Interviewer: The target is the LysR regulatory protein from Shewanella.
Target sequence: MLNESLKKLSELDIFCLIVFKTLYENGHANTTASELQVSAPKVSRCLTQLRITFNDELFYRRLQGLKPTPLAEALYEPICGFYRVVNYIEQVAFDEDKITQIPSLNIAVTQSIMSSLAVAISEYAEQEAMGKVRLHCWDSHTAERIHNGELDFGIGFDTSMTSELECELLGSVDNVHIAARVQHPIWQYMPNITLEQIAQQPFLYLESKGFNDKVDPLEMYCRNARVELKSVDKVASREAWFCHLMTMGSIAFLPAVEAGVCNSIPSLRTESLPKEQVSLLHGDMLSPQYFIVEQEAKNRRYTIGQREILIQIVADLLHTY
Starting binder sequence: MSDIYENLYNYFREFFREIRDDPGPTEADLEAFLRRMGINDPKLYRLFRSMFRHYAPRFRRRR

The predicted pose of the binder on its target:
């Protein structure tokens, strides 16, 4: 038998709880309506129902938008938990393989290793124990999507939103390769190439939040060593990164694990950066640091076995030499 | 949002600067550092511990 308060909650539309969460996060009814693709009157009606149900104003108007009441502040995390469960229900009910007993996983991964991780997953011997894995690019919403249950976990550099999540360092990359087109004049300096020689060429980096989104390691090296860095391009996608290497005469760094993928492109060449140059490049701990970012164990829908498999696959990639 | 999570790398670099000449830094040294910084969150401790366990052997080898 439901008690009276649970009966009141049971009459509330799921959508009204989504409206609450969105209002809390952005503070504006019109923004909430836009994000949820509904009319502003519908948002207003949902807020009215929430106020009736909880017997509280929940939000009050201030100069910069709506501000939560103490009760709304207390309700936010429980309602995030509810939304996470709603997303898990959606993933079960509308999964393409809804007859499988092992959940299909949605994993965010930094583009830095995404291709190599996909290859390693495809080659893993015990596919049934791992289950199906859908990879997503890590972006500025990834931590929020993990928190909301839209993503199961992420592998990346950005720890800025992990206060409500668990975060653990899986490894860093010690071995760096240079990538450029096959006929690039830089190759004349192998095997003893230097960072200073690279700095005299068009330099390209793949922008990755939490690693090089403020400054790339080569930019920092050149600043500290008073070496002129003549030309720098940054791109947000691996596709653009490949295109710039081929059409702009660019030189870029990549983790050694990605060298095989890059070498599969006939117009591109990769070579190891000499270890002493890697030490100069990463001397202030500016190496890429790969974290797993996930829910607390009690809130995870993946099994300990699935987690151990995927962590080991990533760890093996990062141990490459 | 806590600046600790956004500045994790800088806090950890400061810790290693304090122990750079220590032949055998320990997790107790890390715990003492975190207490001095006012960092008591168990999730942050586990994160710093994972970084300590990863990097500590490398610093010992470099001396």
């Amino acid at each position: 038998m439901l008690n009276e308060s649970l009966k009141k909650l049971s009459e509330l539309d799921i959508f009204c709880l989504i409206v609450f969460k969105t209002l809390y996060e952005n503070g504006h009814a019109n923004t909430t309506a836009s994000e949820l693709q509904v009319s502003a009157p519908k948002v207003s009606r949902c807020l009215t129902q929430l106020r009736i149900t909880f017997n509280d104003e929940l939000f009050y108007r201030r100069l910069q938008g709506l501000k939560p009441t103490p009760l709304a502040e207390a309700l936010y995390e429980p309602i995030c938990g509810f939304y996470r469960v709603v997303n898990y229900i959606e993933q079960v009910a509308f999964d393409e393989d809804k007859i499988t007993q092992i959940p299909s996983l949605n994993i965010a991964v930094t583009q830095s290793i995404m291709s190599s991780l996909a290859v390693a997953i495809s080659e893993y011997a015990e596919q049934e124990a791992m289950g199906k894995v859908r990879l997503h690019c890590w972006d500025s919403h990834t931590a929020e999507r993990i928190h909301n249950g839209e993503l199961d976990f992420g592998i990346g550099f950005d720890t800025s939103m992990t206060s409500e999540l668990e975060c653990e360092l899986l490894g860093s990359v010690d071995n760096v390769h240079i990538a450029a087109r096959v006929q690039h004049p830089i190759w004349q300096y192998m095997p003893n190439i230097t960072l200073e020689q690279i700095a005299q060429q068009p330099f390209l980096y793949l922008e990755s939040k939490g690693f090089n989104d403020k400054v790339d390691p080569l930019e920092m090296y050149c600043r500290n060593a008073r070496v002129e860095l003549k030309s720098v391009d940054k791109v947000a996608s691996r596709e653009a990164w490949f295109c710039h290497l081929m059409t702009m005469g660019s030189i870029a760094f990549l983790p050694a694990v990605e060298a095989g993928v890059c070498n599969s492109i006939p117009s591109l060449r990769t070579e190891s950066l000499p270890k002493e140059q890697v030490s100069l490049l990463h001397g202030d701990m500016l190496s890429p640091q790969y974290f797993i970012v996930e829910q607390e164990a009690k809130n995870r829908r993946y099994t300990i076995g699935q987690r151990e498999i995927l962590i080991q696959i990533v760890a093996d990639l990062l141990h490459t030499y | 949002m806590s600046d600790i999570y956004e500045n994790l790398y800088n806090y950890f670099r400061e810790f290693f600067r304090e122990i750079r000449d220590d032949p055998g830094p320990t997790e107790a040294d890390l715990e003492a550092f975190l207490r001095r910084m006012g960092i008591n969150d168990p999730k942050l401790y586990r994160l710093f511990r994972s970084m300590f366990r990863h990097y500590a052997p490398r610093f010992r080898r470099r001396r």
The structures and binding effects discussed here are all computed, not measured, and only experiments could confirm them. The first candidate changes F16 in the binder's helix 1, where the model gives no reliable placement against the target. Is binding predicted to rise after F16->Y?

Designer: No, it is predicted to stay about flat, so F16 remains in the template. Y16 has no reliable placement either. The substitution adds a polar hydroxyl to an aromatic ring, but with no trustworthy contacts before or after, the model can't show what that hydroxyl would meet.

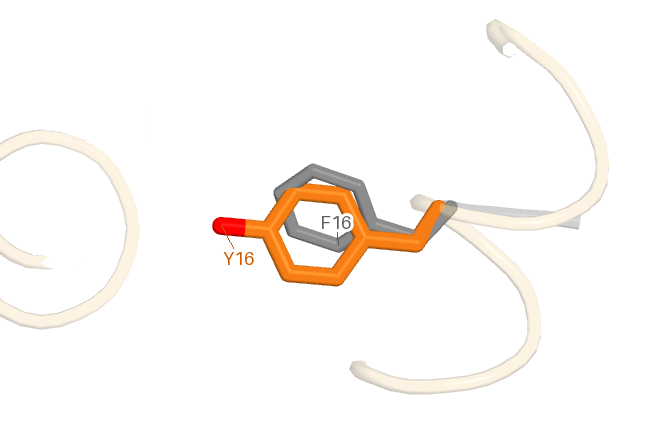
Close-up of F16->Y on the binder, old side chain in gray and new one in orange; no target residue is close enough to be drawn. Dashes in these pictures mark polar contacts in a single prediction; the description keeps to bonds found in a majority of the models.

Interviewer: Next is F12, also in helix 1 and also without a dependable position. Is F12->Y expected to weaken the interaction between binder and target?

Designer: No, the predicted interaction is essentially unaffected, and the template keeps F12. This is the same kind of change, a ring gaining a hydroxyl. Y12 isn't placed with confidence, so the contacts offer no explanation for the flat result.

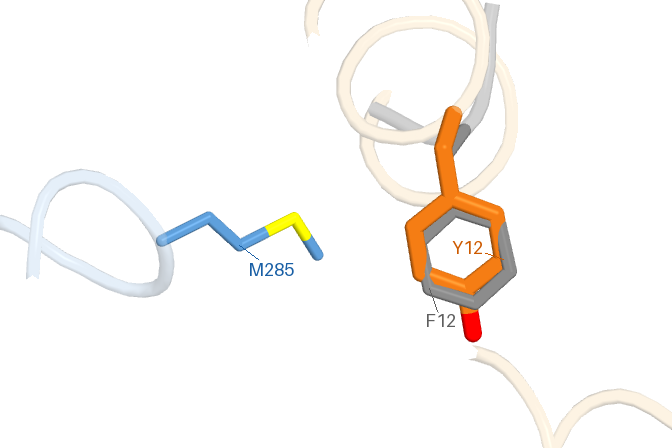
Close-up of F12->Y on the binder, with target residue M285.

Interviewer: The third candidate moves to helix 3, with M51->L. M51's contacts are unresolved in the template. Is this substitution a predicted upgrade over the template?

Designer: No, it's a predicted downgrade, so M51 stays. Both side chains are nonpolar and similar in size, though leucine is branched and less flexible. L51 has no settled contacts, so the cause remains open.

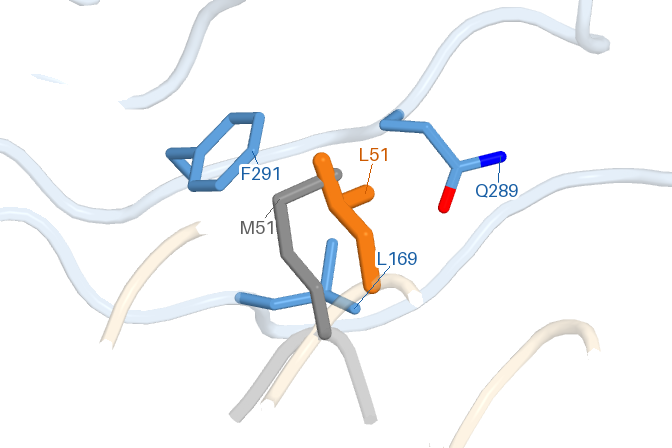
Close-up of M51->L on the binder, with target residues L169, Q289 and F291.

Interviewer: S50 is its neighbor in helix 3, again with no reliable contacts to describe. Does S50->R improve the modelled complementarity with the target?

Designer: No, binding is predicted to worsen, and S50 is kept. Arginine is far larger than serine and carries a positive charge. Its bulk may be hard to fit here, but that is only a possibility, since R50 has no dependable placement.

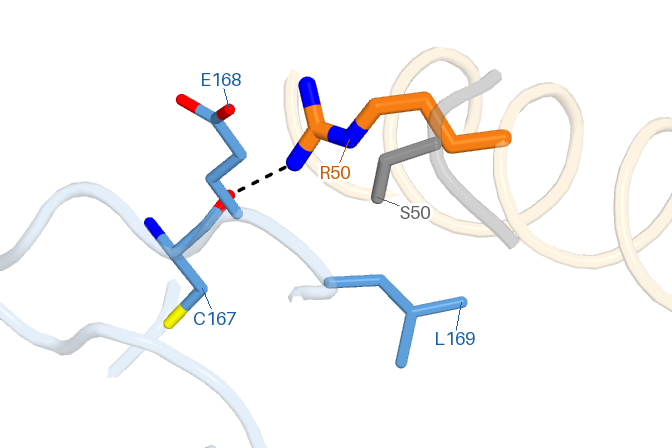
Close-up of S50->R on the binder, with target residues C167, E168 and L169.

Interviewer: R46 is in helix 3 too, and its contacts are equally uncertain. Is binding predicted to rise after R46->L?

Designer: No, it is predicted to fall, so the template still has R46. Leucine removes a positive charge. That could matter beside an acidic residue, but no contact is resolved well enough, before or after, to prove the point.

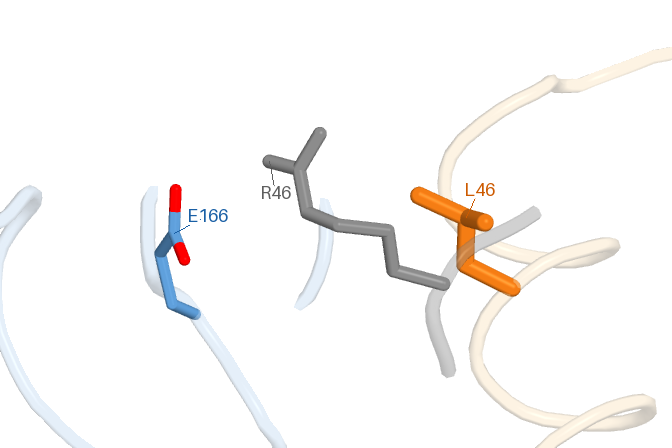
Close-up of R46->L on the binder, with target residue E166.

Interviewer: Back to helix 1, where N10 has no confidently modelled contact. Would N10->L be expected to weaken the interaction?

Designer: No, the interaction is predicted to tighten, and L10 is carried forward into the template. The substitution swaps a polar side chain for a greasy one, yet L10 makes no lasting contact with the target. The gain is therefore not explained by anything L10 touches.

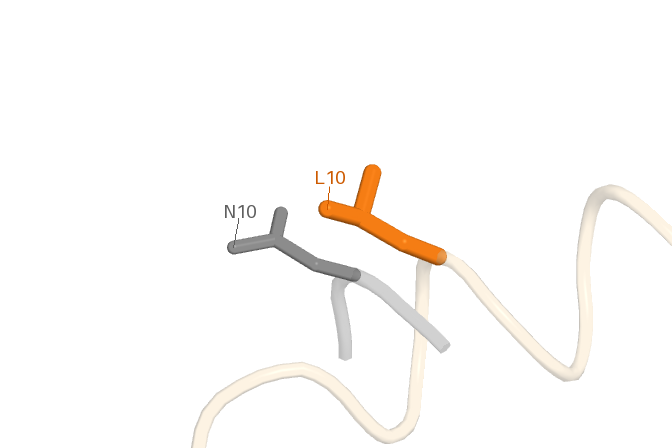
Close-up of N10->L on the binder; no target residue is close enough to be drawn.

Interviewer: With L10 in place, the model shows R46 forming a salt bridge with the target's E166. Is R46->Y a predicted upgrade over this template?

Designer: No, it's a predicted downgrade, and R46 stays. Y46 has no reliable placement. Tyrosine is neutral, so it can't replace the salt bridge with acidic E166. Leucine lacks the charge too, so losing it is a likely reason for both poor results at this position.

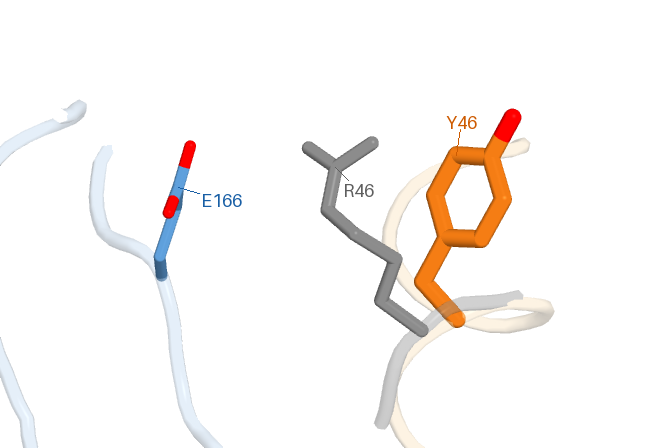
Close-up of R46->Y on the binder, with target residue E166.

Interviewer: S50 now has visible contacts as well. It rests against the target's E168 and L169, and its side chain hydrogen-bonds to the backbone of L169. Does S50->T improve the predicted complementarity?

Designer: No, binding is predicted to worsen, so the serine is retained. Threonine keeps the hydroxyl but adds a methyl group, and T50 loses any confident placement. Arginine was also larger than serine and also fared worse, which suggests that this spot has little room to spare.

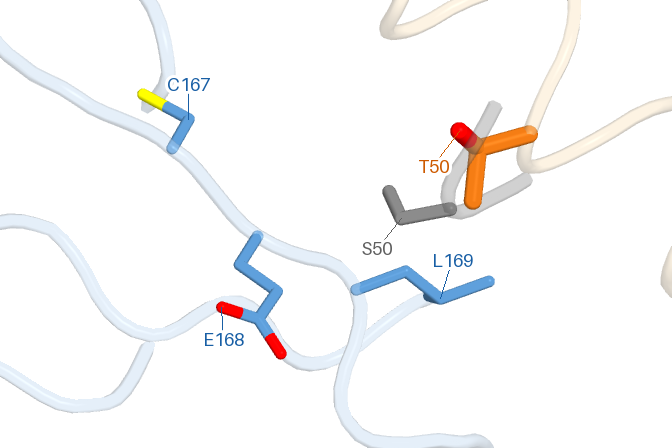
Close-up of S50->T on the binder, with target residues C167, E168 and L169.

Interviewer: L44, at the start of helix 3, lies against the target's T162. Is binding predicted to rise after L44->S?

Designer: No, it is predicted to fall, and L44 stays in the template. S44 has no dependable contacts. Serine is smaller and polar, so it probably gives up the nonpolar contact that leucine made with T162.

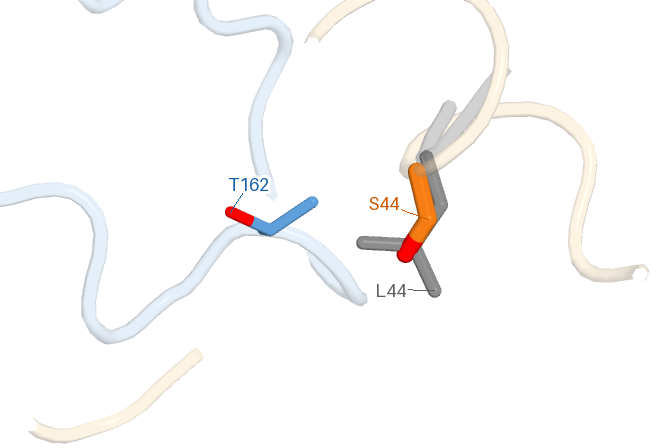
Close-up of L44->S on the binder, with target residue T162.

Interviewer: R13 in helix 1 sits against the target's M285. Is R13->N expected to weaken the interaction?

Designer: No, the interaction is predicted to tighten by a large margin, and N13 joins L10 in the template. N13 still touches M285, and its side chain now hydrogen-bonds to the backbone of L286. The whole binder also shifts. L8 reaches T159, Y9 reaches F211 and L10 reaches K214, while F12 leaves M285 and K43 leaves E164 and L165. A shorter, uncharged, polar side chain plausibly suits this spot better, though the shift means the gain can't be pinned on the new hydrogen bond alone.

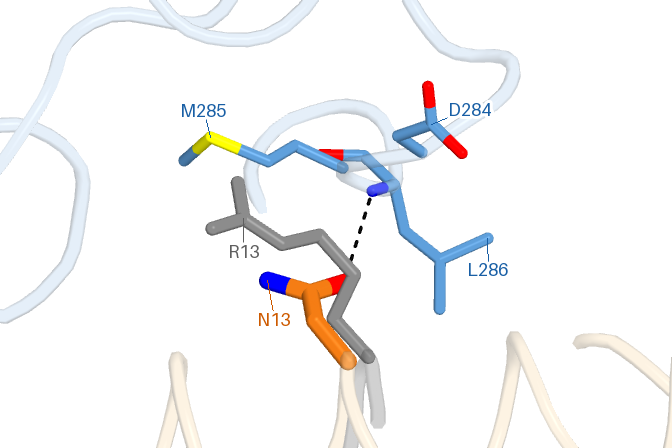
Close-up of R13->N on the binder, the old binder laid onto the new pose, with target residues D284, M285 and L286.

Interviewer: In this new pose, N7 in helix 1 hydrogen-bonds to the target's K214. Is N7->Y a predicted upgrade over the template?

Designer: No, it's a predicted downgrade, and a severe one, so N7 stays. Y7 has no reliable placement. Tyrosine is much bulkier than asparagine, and the likely problem is that it doesn't fit where N7 met K214.

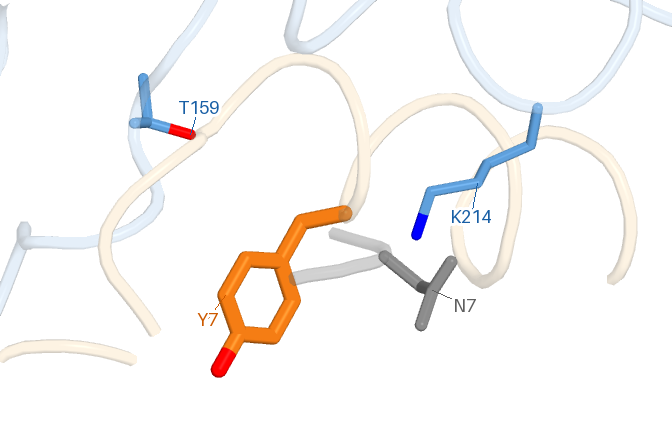
Close-up of N7->Y on the binder, the variant laid onto the earlier design's pose, with target residues T159 and K214.

Interviewer: F16->Y returns, this time on the template with L10 and N13. F16 now rests against the target's D284 and L286. Does the substitution improve the modelled complementarity?

Designer: Yes, binding is predicted to improve, and Y16 enters the template. Y16 keeps both contacts, adds G283, and its side chain hydrogen-bonds to the backbone of H282. Elsewhere, Y5 gains a hydrogen bond from its own backbone to T159, E6 meets S160 and Y9 meets P288, while K43 loses S163 and L47 loses T159. The likely reason is that the added hydroxyl now has a polar partner. The same substitution was flat on the starting template, so its value seems to depend on the surrounding pose.

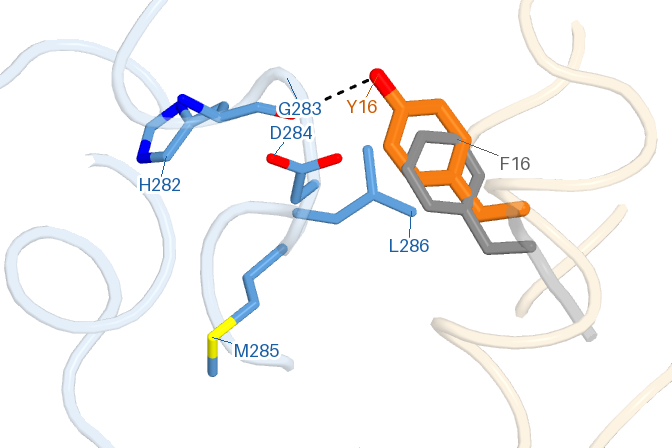
Close-up of F16->Y on the binder, with target residues H282, G283, D284, M285 and L286.

Interviewer: R58, in helix 3, forms a salt bridge with the target's D174. Is binding predicted to rise after R58->K?

Designer: No, it is predicted to stay about flat, and the template keeps R58. K58 holds the salt bridge with D174, lies against it and hydrogen-bonds to S172. Both side chains are positively charged, which probably explains why they are nearly interchangeable here.

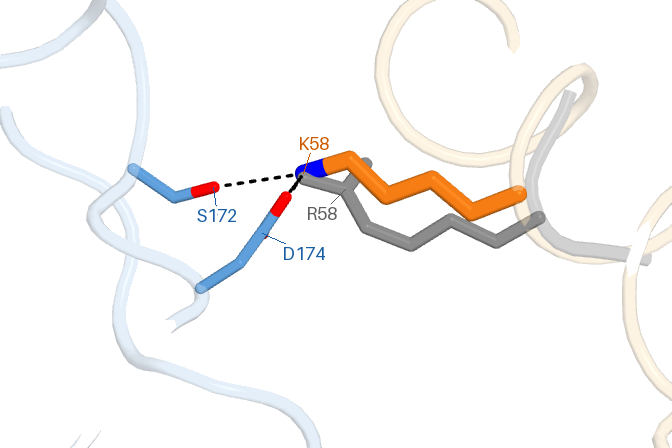
Close-up of R58->K on the binder, with target residues S172 and D174.

Interviewer: Y5 in helix 1 hydrogen-bonds through its backbone to the target's T159, and touches S160, T162 and S163. Is Y5->F expected to weaken the interaction?

Designer: No, the predicted interaction is essentially unaffected, and Y5 remains. F5 keeps every one of those contacts, and K43 gains a side-chain hydrogen bond to the backbone of S163. Tyrosine's hydroxyl makes no listed hydrogen bond, so removing it plausibly costs little.

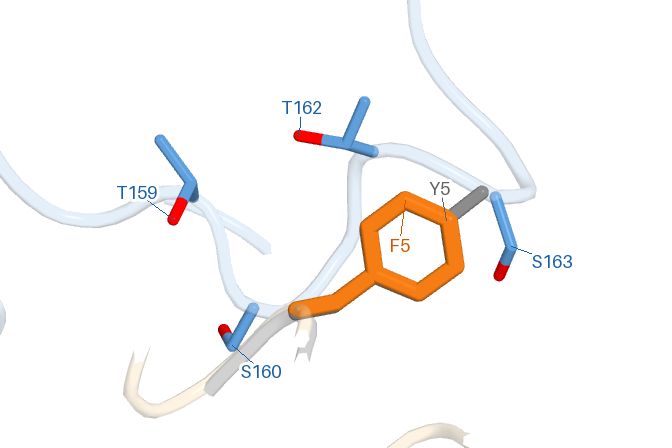
Close-up of Y5->F on the binder, with target residues T159, S160, T162 and S163.

Interviewer: The same residue, with the same contacts, is then changed to histidine. Is Y5->H a predicted upgrade over the template?

Designer: No, it's a predicted sideways move, so Y5 stays. H5 also preserves the backbone hydrogen bond to T159 and the contacts with S160, T162 and S163. All three side chains tried here are aromatic rings, and that shared feature may be enough.

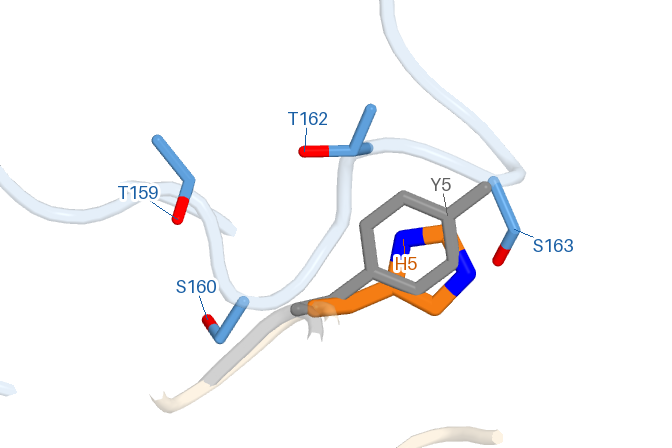
Close-up of Y5->H on the binder, with target residues T159, S160, T162 and S163.

Interviewer: Which design ends up as the overall best?

Designer: The template carrying N10->L, R13->N and F16->Y, which is predicted to bind far better than the starting design.
Final binder sequence: MSDIYENLYLYFNEFYREIRDDPGPTEADLEAFLRRMGINDPKLYRLFRSMFRHYAPRFRRRR

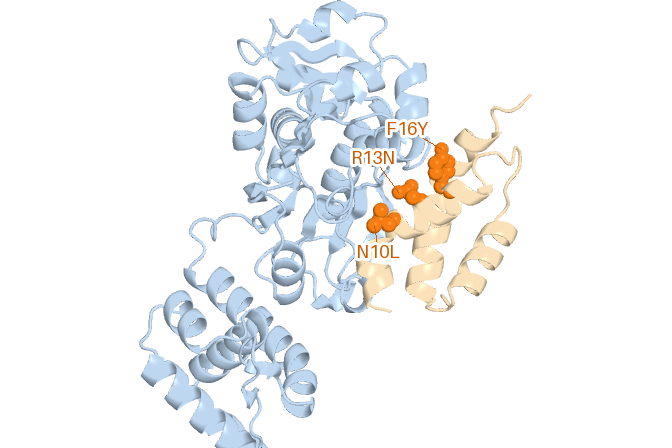
The whole final complex, target in pale blue and binder in pale orange, with the side chains that differ from the start shown as orange spheres.

Interviewer: What does this target want from a binder?

Designer: The predictions favor two helices working on neighboring stretches of the target. Helix 1 covers the loop around G283 to Q289. There, the model favors a short polar side chain at 13, which reaches the backbone of L286, and tyrosine at 16, which reaches the backbone of H282 once the pose allows it. Y9 adds broad contact with F211, M285, L286, P288 and Q289. Position 7 favors N7 beside K214 over bulky tyrosine. Leucine at 10 is favored, though the reason is unclear. Position 5 tolerates any of the three aromatic rings tried.

Helix 3 covers the stretch from T162 to D174, plus F291. The target's acidic residues invite positive charge: K43 pairs with E166 and R58 with D174, where lysine does equally well. R20, in a loop, pairs with D284. Position 50 favors small serine, and M51, near Q289 and F291, is preferred to leucine.

What the predictions advise against is enlarging position 50, crowding position 7, or trading L44 for a small polar residue. They also disfavor neutral residues at 46, with one caution: R46 was tested before the pose shifted, and in the final model K43, not R46, holds E166. The tests at 44, 50 and 51 also predate that shift, so those preferences are less certain in the final pose.